A binder for this site on CsoR, a copper-sensing transcriptional repressor from Bacillota, faced a mixed chemical problem. The helical surface offered nonpolar side chains, which favor burial, beside charged and polar ones, which are costly to remove from water without a partner.

The target sequence: MSEKEALINRLRRIEGQIKGLQKMVEEEKYCSDILMQVSAVRSAVNNVGKLVLEEHLRKCIDLPQDEEERERAIKELTELIAKYSN

The starting design, a 66-residue minibinder: PDVANMSPEDRADRKEWLGILVDFAKKLLAADQSDLAKGKGSEKKLRAHIAEVKKLIEKIEGKIAE

Structure prediction before any mutation:
């Protein structure tokens, strides 16, 4: 299974979880049950983001074999630090 | 101010993502140190790159400690 297909499948699963949440709110399920599912959706979305970041970084490590590629890896890392430190 | 105003979940997520960045930086450092020890490539350029990556690691770890 390609990496793209795996990410899309995870997103489709998340879509189903969100639709299930909508139904739970409509059916007035218990607050604790709804919050448990909210927590699960939050975790699933965060995991997708981590996989995207990890794959991006892996490409930088697997590709750098000369000075230009090493400089590119530092630039990418510097930019990502700026994004996630603000 | 922004970290102090984050929810516990958002702060935990931030640490996880910064952790991914520090792990990557440490892998870069290890690869460069290995190349230097093997005499692969330019020693001057590798030592400069190692110094830059070490500075990035310190920066990320400081952000994690916030």
């Amino acid at each position: 299974m390609s990496e793209k297909e795996a990410l899309i499948n995870r997103l489709r699963r998340i879509e189903g979880q969100i639709k299930g949440l909508q139904k739970m709110v409509e059916e007035e399920k218990y607050c604790s049950d709804i919050l448990m599912q909210v927590s699960a959706v939050r975790s699933a979305v965060n995991n997708v983001g981590k996989l995207v970041l990890e794959e991006h970084l892996r490409k930088c490590i697997d590709l750098p074999q000369d000075e230009e590629e090493r400089e590119r890896a530092i630039k990418e890392l510097t930019e990502l630090i700026a994004k996630y430190s603000n | 101010p922004d970290v102090a105003n984050m929810s516990p979940e958002d702060r935990a997520d931030r640490k996880e993502w910064l952790g991914i960045l520090v792990d990557f930086a440490k892998k870069l450092l290890a690869a460069d140190q290995s190349d230097l020890a093997k005499g692969k490539g330019s020693e001057k350029k590798l030592r400069a790159h190692i110094a830059e990556v070490k500075k990035l690691i310190e920066k990320i770890e400081g952000k994690i400690a916030e």

All structures and effects on binding here were a prediction model's estimates, presumably reasonable but never measured. The binder began with two helices against the target, the first reaching from target Arg42 to Arg70 and the second lying along target Ile74 and Ile81. Each step applied edits to the best design so far, so edits always refer to binder positions.

The first step made I20E and L28W, which according to the structural model greatly decreased binding. Binder Ile20 had rested against target Lys50, Leu53 and Glu54, and binder Leu28 against target Ala73. No reliable arrangement of the complex emerged. A carboxylate beside target Glu54 may have been repelled, or the bulky indole may have lacked room.

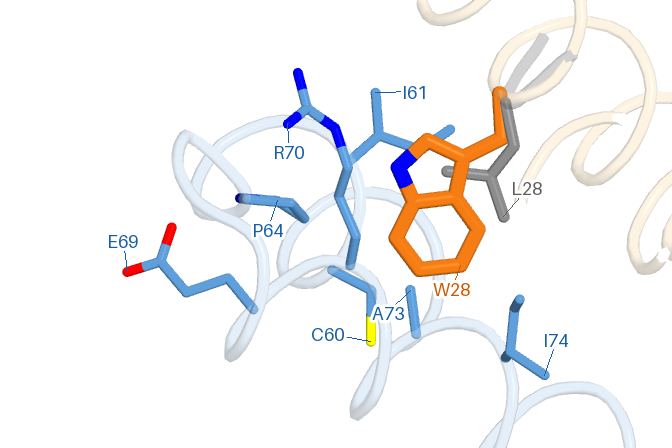
L28W overlaid on the earlier pose near target Ile61, Arg70 and Ala73, with the old side chain gray, the new one orange and target residues blue. Throughout, dashed lines are the polar contacts of just the one model drawn; a bond that most other predictions lack is treated as absent in the text.

Against the best design so far, the variant with R14F, L21A and F24N was predicted to be much weaker. Binder Leu21 had met target Leu53, Leu77, Leu80 and Ile81, while binder Phe24 covered target Leu57, Cys60, Ile61 and Leu77. The new contacts were uncertain, but a methyl group and a polar amide would probably cover this nonpolar patch poorly.

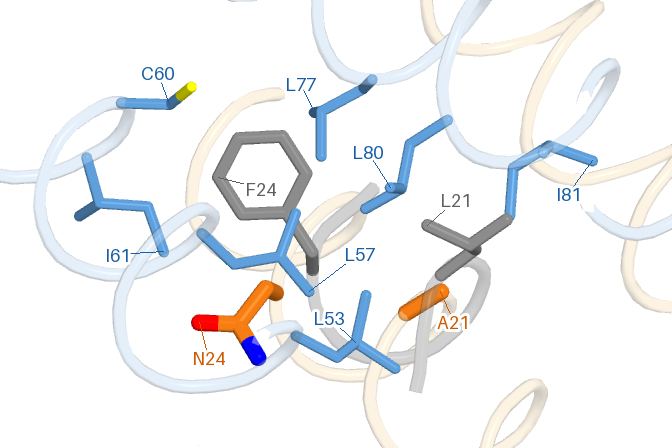
L21A and F24N among target Leu53, Leu57, Ile61, Leu77 and Ile81.

Upon L28M and K45H, the modelled complex formed about as readily. Binder Met28 only grazed target Ala73, Ile74 and Leu77, and binder His45 leaned on target Glu67 as the lysine had. Binder Glu9 lost its backbone hydrogen bond to target Arg42. The edits seemed tolerated but were not kept.

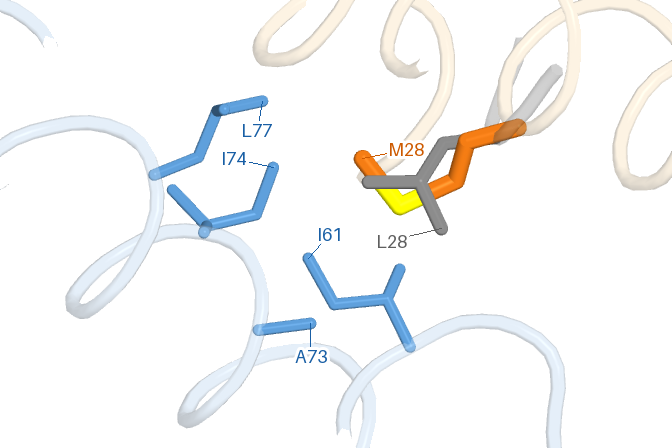
L28M beside target Ile61, Ala73, Ile74 and Leu77.

With R14L, I20K and K63Q, the binder was predicted to hold far less tightly, and its placement was doubtful. Lysine at binder position 20 would bring positive charge near target Lys50. Both charges had now fared badly there, suggesting a preference for hydrocarbon, although neither was tried alone.

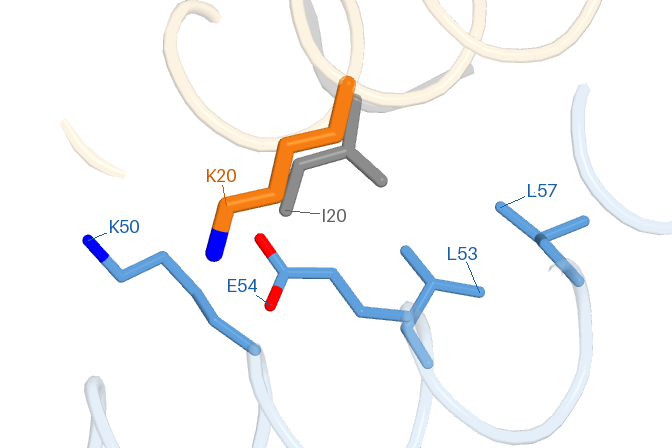
I20K overlaid on the earlier pose near target Lys50, Leu53 and Glu54.

Following E16M and L21A, computed binding was reduced. Binder Glu16 had made a hydrogen bond to target Asn46 and a salt bridge to target Lys50. The variant could not be placed confidently, but methionine presumably gave up those polar interactions, while alanine again removed most of a well-buried leucine side chain.

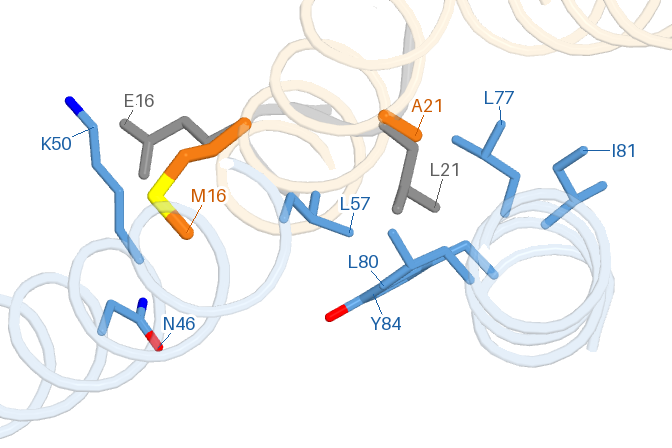
E16M and L21A with target Asn46, Lys50, Leu77, Leu80 and Ile81.

For R14N, F24I and E43K, the prediction was weakened binding, with no dependable pose. Binder Arg14 had only brushed target Tyr84 and Ser85, and binder Glu43 had no steady partner. Suspicion therefore fell on binder position 24, where a short, branched isoleucine might not reach as far as the ring had.

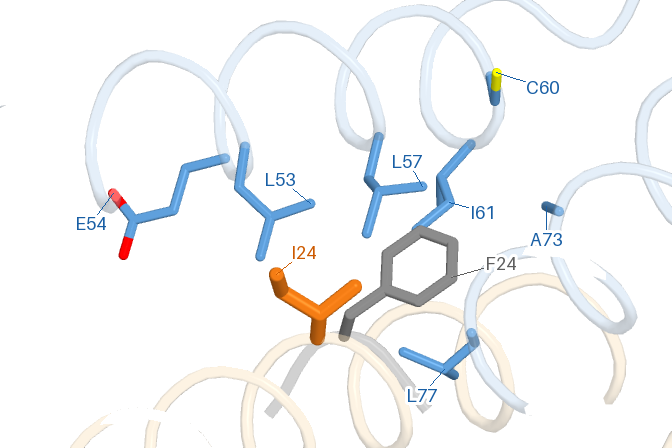
F24I near target Leu57, Cys60, Ile61 and Leu77.

According to the structural model, E9K with L46F decreased binding. Binder Lys9 still lay against target Arg42, but without the backbone hydrogen bond and with a possibly repulsive charge. Binder Leu46 had packed against target Arg70, whereas the phenylalanine merely skimmed it and target Glu67. Binder Glu16 also lost its hydrogen bond to target Asn46.

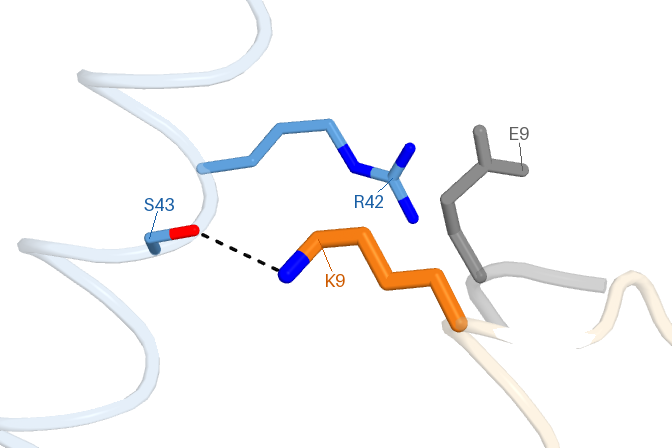
E9K beside target Arg42 and Ser43.

The step combining L18N, A25L and E52D came out much weaker in prediction than the best design so far. Binder Leu18 and Ala25 had lightly touched target Tyr84 and Leu77, respectively, and binder Glu52 had rested on target Ile74. These contacts explained little, and the new pose was unresolved. Asparagine and aspartate form helices poorly, so the fold may have suffered.

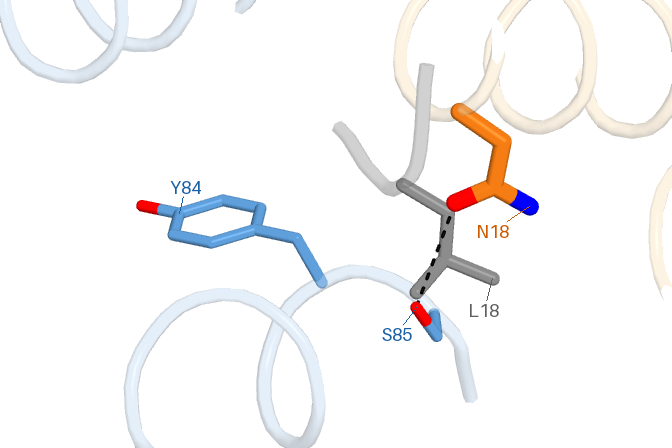
L18N near target Tyr84 and Ser85.

Upon R14V, I20K and L56Y, the complex was expected to form far less readily, and no clear geometry emerged. Lysine again replaced binder Ile20. In addition, binder Leu56 had fitted against target Leu77 and Ile81, where a larger ring with a hydroxyl may have been hard to accommodate.

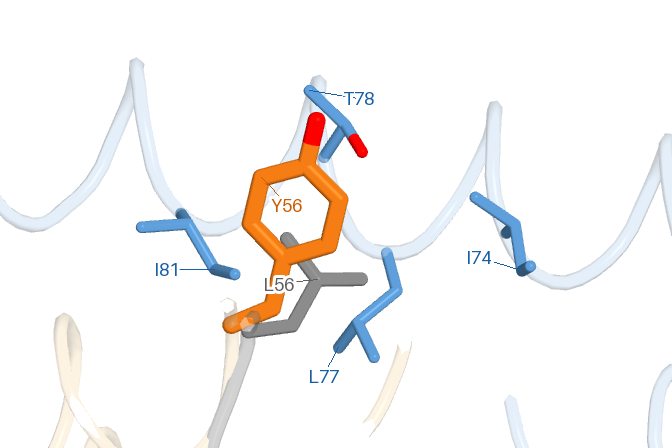
L56Y overlaid on the earlier pose near target Ile74, Leu77, Thr78 and Ile81.

With E16L, F24V and K59R, the modelled binder appeared to bind less tightly. Its contacts could not be read reliably. The edits removed the carboxylate that had paired with target Lys50 and again shortened binder residue 24, both plausibly costlier than exchanging one positive side chain for another beside target Ile81.

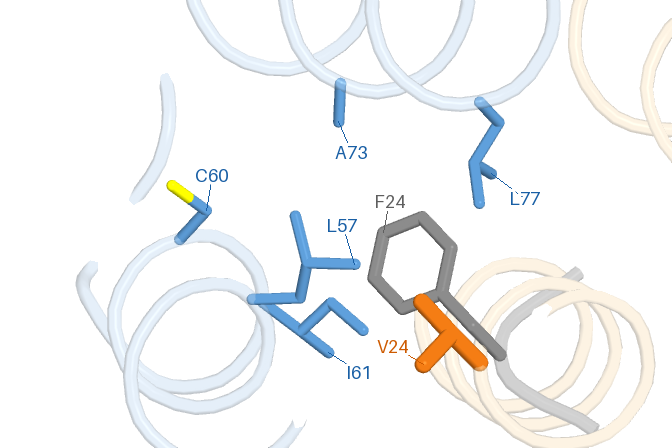
F24V near target Leu57, Cys60, Ile61 and Leu77.

Following D13K and W17T, predicted binding was sharply reduced, leaving no trustworthy pose. Binder Trp17 had hydrogen-bonded to target Asn46 while covering target Gly49, Lys50, Leu53 and Tyr84, a double role that threonine could hardly fill. Binder Asp13 had formed a salt bridge with target Arg42, so lysine may also have turned attraction into repulsion.

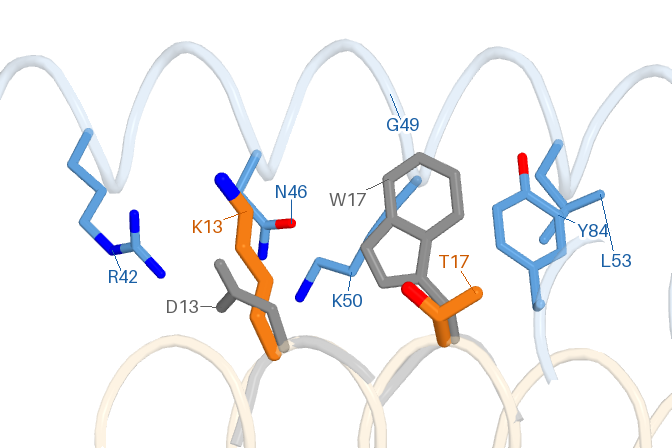
D13K and W17T overlaid on the earlier pose near target Arg42, Asn46, Leu53 and Tyr84.

For E16P and L18K, the computed verdict was weaker binding, and the arrangement was uncertain. Proline lacks a backbone amide hydrogen and may have disturbed the first helix, besides removing the links to target Asn46 and Lys50. The lysine replaced a leucine that had only just reached target Tyr84.

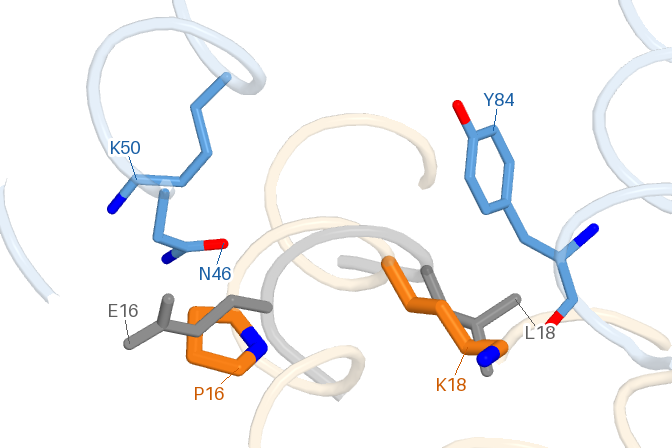
E16P and L18K overlaid on the earlier pose near target Asn46, Lys50 and Tyr84.

According to the structural model, D13F with L28R increased binding, and both edits were carried forward. Binder Phe13 gave up the salt bridge and lay against target Arg42 and Asn46; aromatic faces can interact well with arginine. Binder Leu56 also gained contact with target Thr78. These changes perhaps outweighed two apparent costs: binder Arg28 traded packing on target Ala73 for a place near the like-charged target Arg70, and binder Glu9 lost its backbone hydrogen bond.

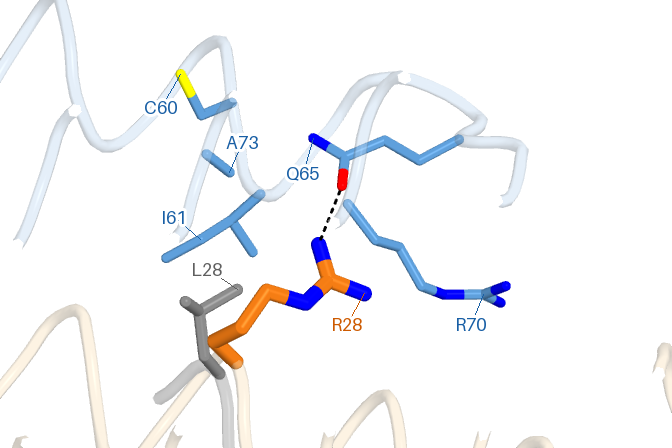
L28R near target Ile61, Gln65, Arg70 and Ala73.

Compared with this new best design so far, D10S, F24Y and E52Q gave much weaker predicted binding and no settled pose. Serine removed the charge that had paired binder Asp10 with target Arg42, perhaps a serious loss with binder Asp13 already gone. Changes to the ring against target Leu57 and Ile61, or to the side chain against target Ile74, could also have contributed.

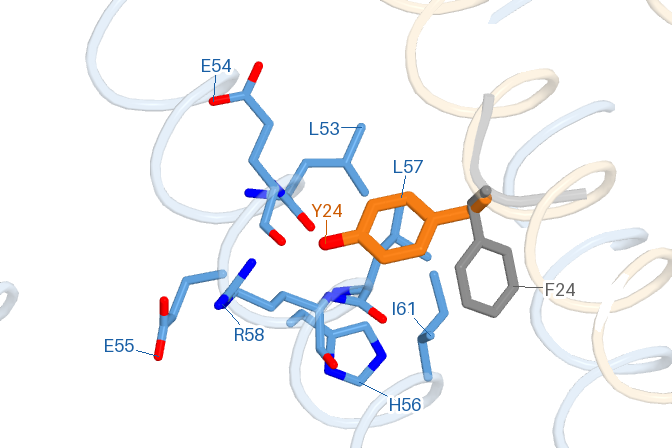
F24Y overlaid on the earlier pose near target Leu57, Arg58 and Ile61.

Upon L21M and L56H, the modelled complex formed far less readily. Binder Leu21 had been touching target Leu57, Leu80 and Ile81, and binder Leu56 target Leu77, Thr78 and Ile81. The replacements could not be located with confidence, but flexible methionine and polar histidine may have suited this largely nonpolar surface less well.

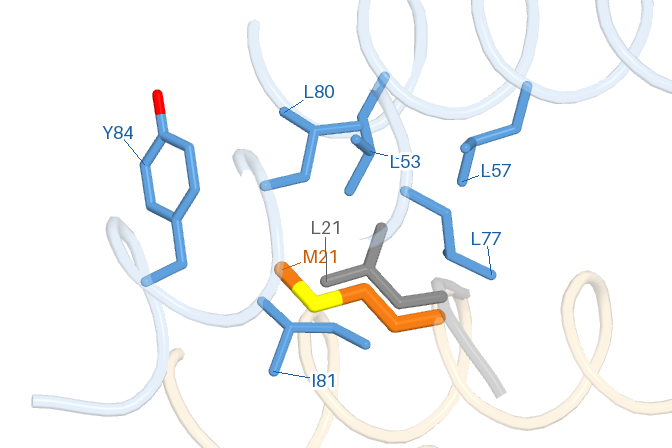
L21M among target Leu53, Leu57, Leu77, Leu80 and Ile81.

With G19R, F24Y and D32L, the binder was predicted to bind far more tightly, and all three were kept. Binder Tyr24 retained target Leu57 and Ile61 and regained target Cys60 and Leu77. Binder Leu32 replaced a salt bridge to target Arg70 with packing, and binder Arg28 no longer sat close to that charge. Binder Glu9 gained a hydrogen bond to target Ser39, while binder Leu56 left target Thr78.

Binder Arg19 had no steady partner, but replacing glycine may have stabilized the helix. The same tyrosine had now accompanied both a large loss and a large gain, so the edits beside it evidently mattered.

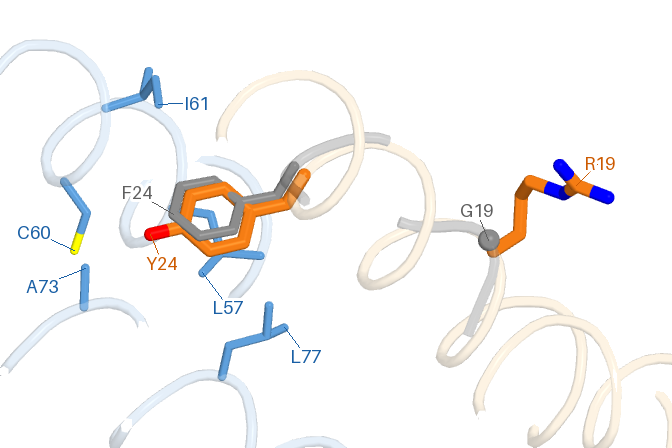
F24Y and G19R, shown with target Leu57, Cys60, Ile61 and Leu77.

Following Y24F and G41E, computed binding was greatly reduced. Binder Glu41, in the loop, gained a salt bridge to target Arg70, yet binder Phe24 touched target Leu57 and Arg58 and left Cys60, Ile61 and Leu77. Binder Arg28 lost a hydrogen bond to target Gln65, and binder Arg14 and Leu46 lost packing on target Ser85 and Arg70, respectively. Losing either the hydroxyl or the flexible glycine may have shifted the interface.

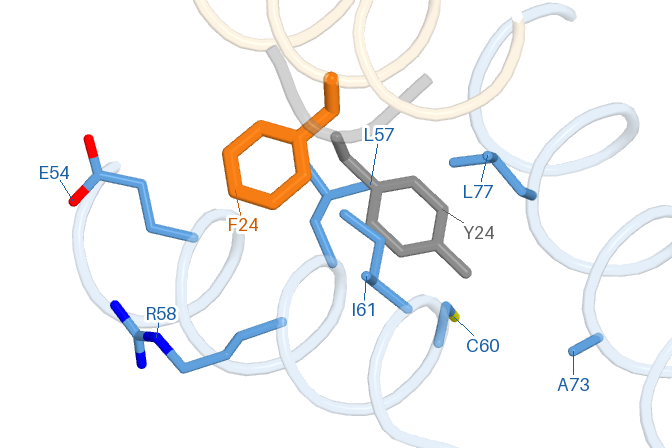
Y24F near target Leu57, Arg58, Cys60, Ile61 and Leu77.

For D35L and K54Q, predicted binding was essentially unchanged, and neither was kept. Binder Leu35 lay against target Arg70 where aspartate had made a salt bridge, apparently an even exchange, with some reshuffling of contacts elsewhere. Binder position 54 had no lasting target contact before or after.

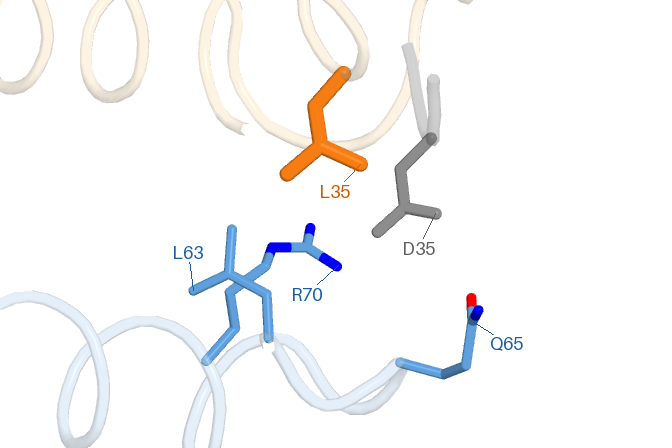
D35L near target Leu63, Gln65 and Arg70.

The best design overall carried D13F, G19R, F24Y, L28R and D32L. It was predicted to bind far better than the start, with a confidently modelled interface.

Its sequence: PDVANMSPEDRAFRKEWLRILVDYAKKRLAALQSDLAKGKGSEKKLRAHIAEVKKLIEKIEGKIAE

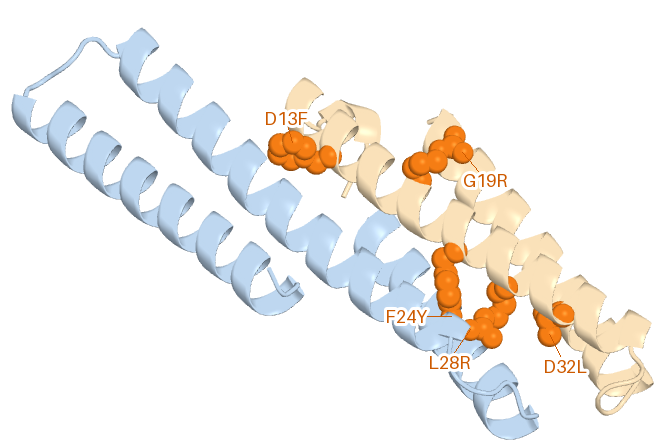
The final complex, with the target pale blue, the binder pale orange and side chains that differ from the start as orange spheres.

The predictions favored a nonpolar center built from binder Trp17, Ile20, Leu21, Leu56 and an aromatic residue at position 24, tyrosine in the best design, covering target Leu53, Leu57, Ile61, Leu77 and Ile81. Beside it, they favored acidic side chains at binder positions 9, 10 and 16, facing target Arg42 and Lys50. The target's arginines also accepted nonpolar packing, from binder Phe13 at Arg42 and binder Leu32 at Arg70, while binder Arg28 reached target Gln65.

Because edits always came in groups, these preferences remained inferences. The predictions argued against shrinking the central side chains, making them charged or strongly polar, placing lysine opposite target Arg42, or introducing poor helix formers, and an extra salt bridge did not make up for lost packing.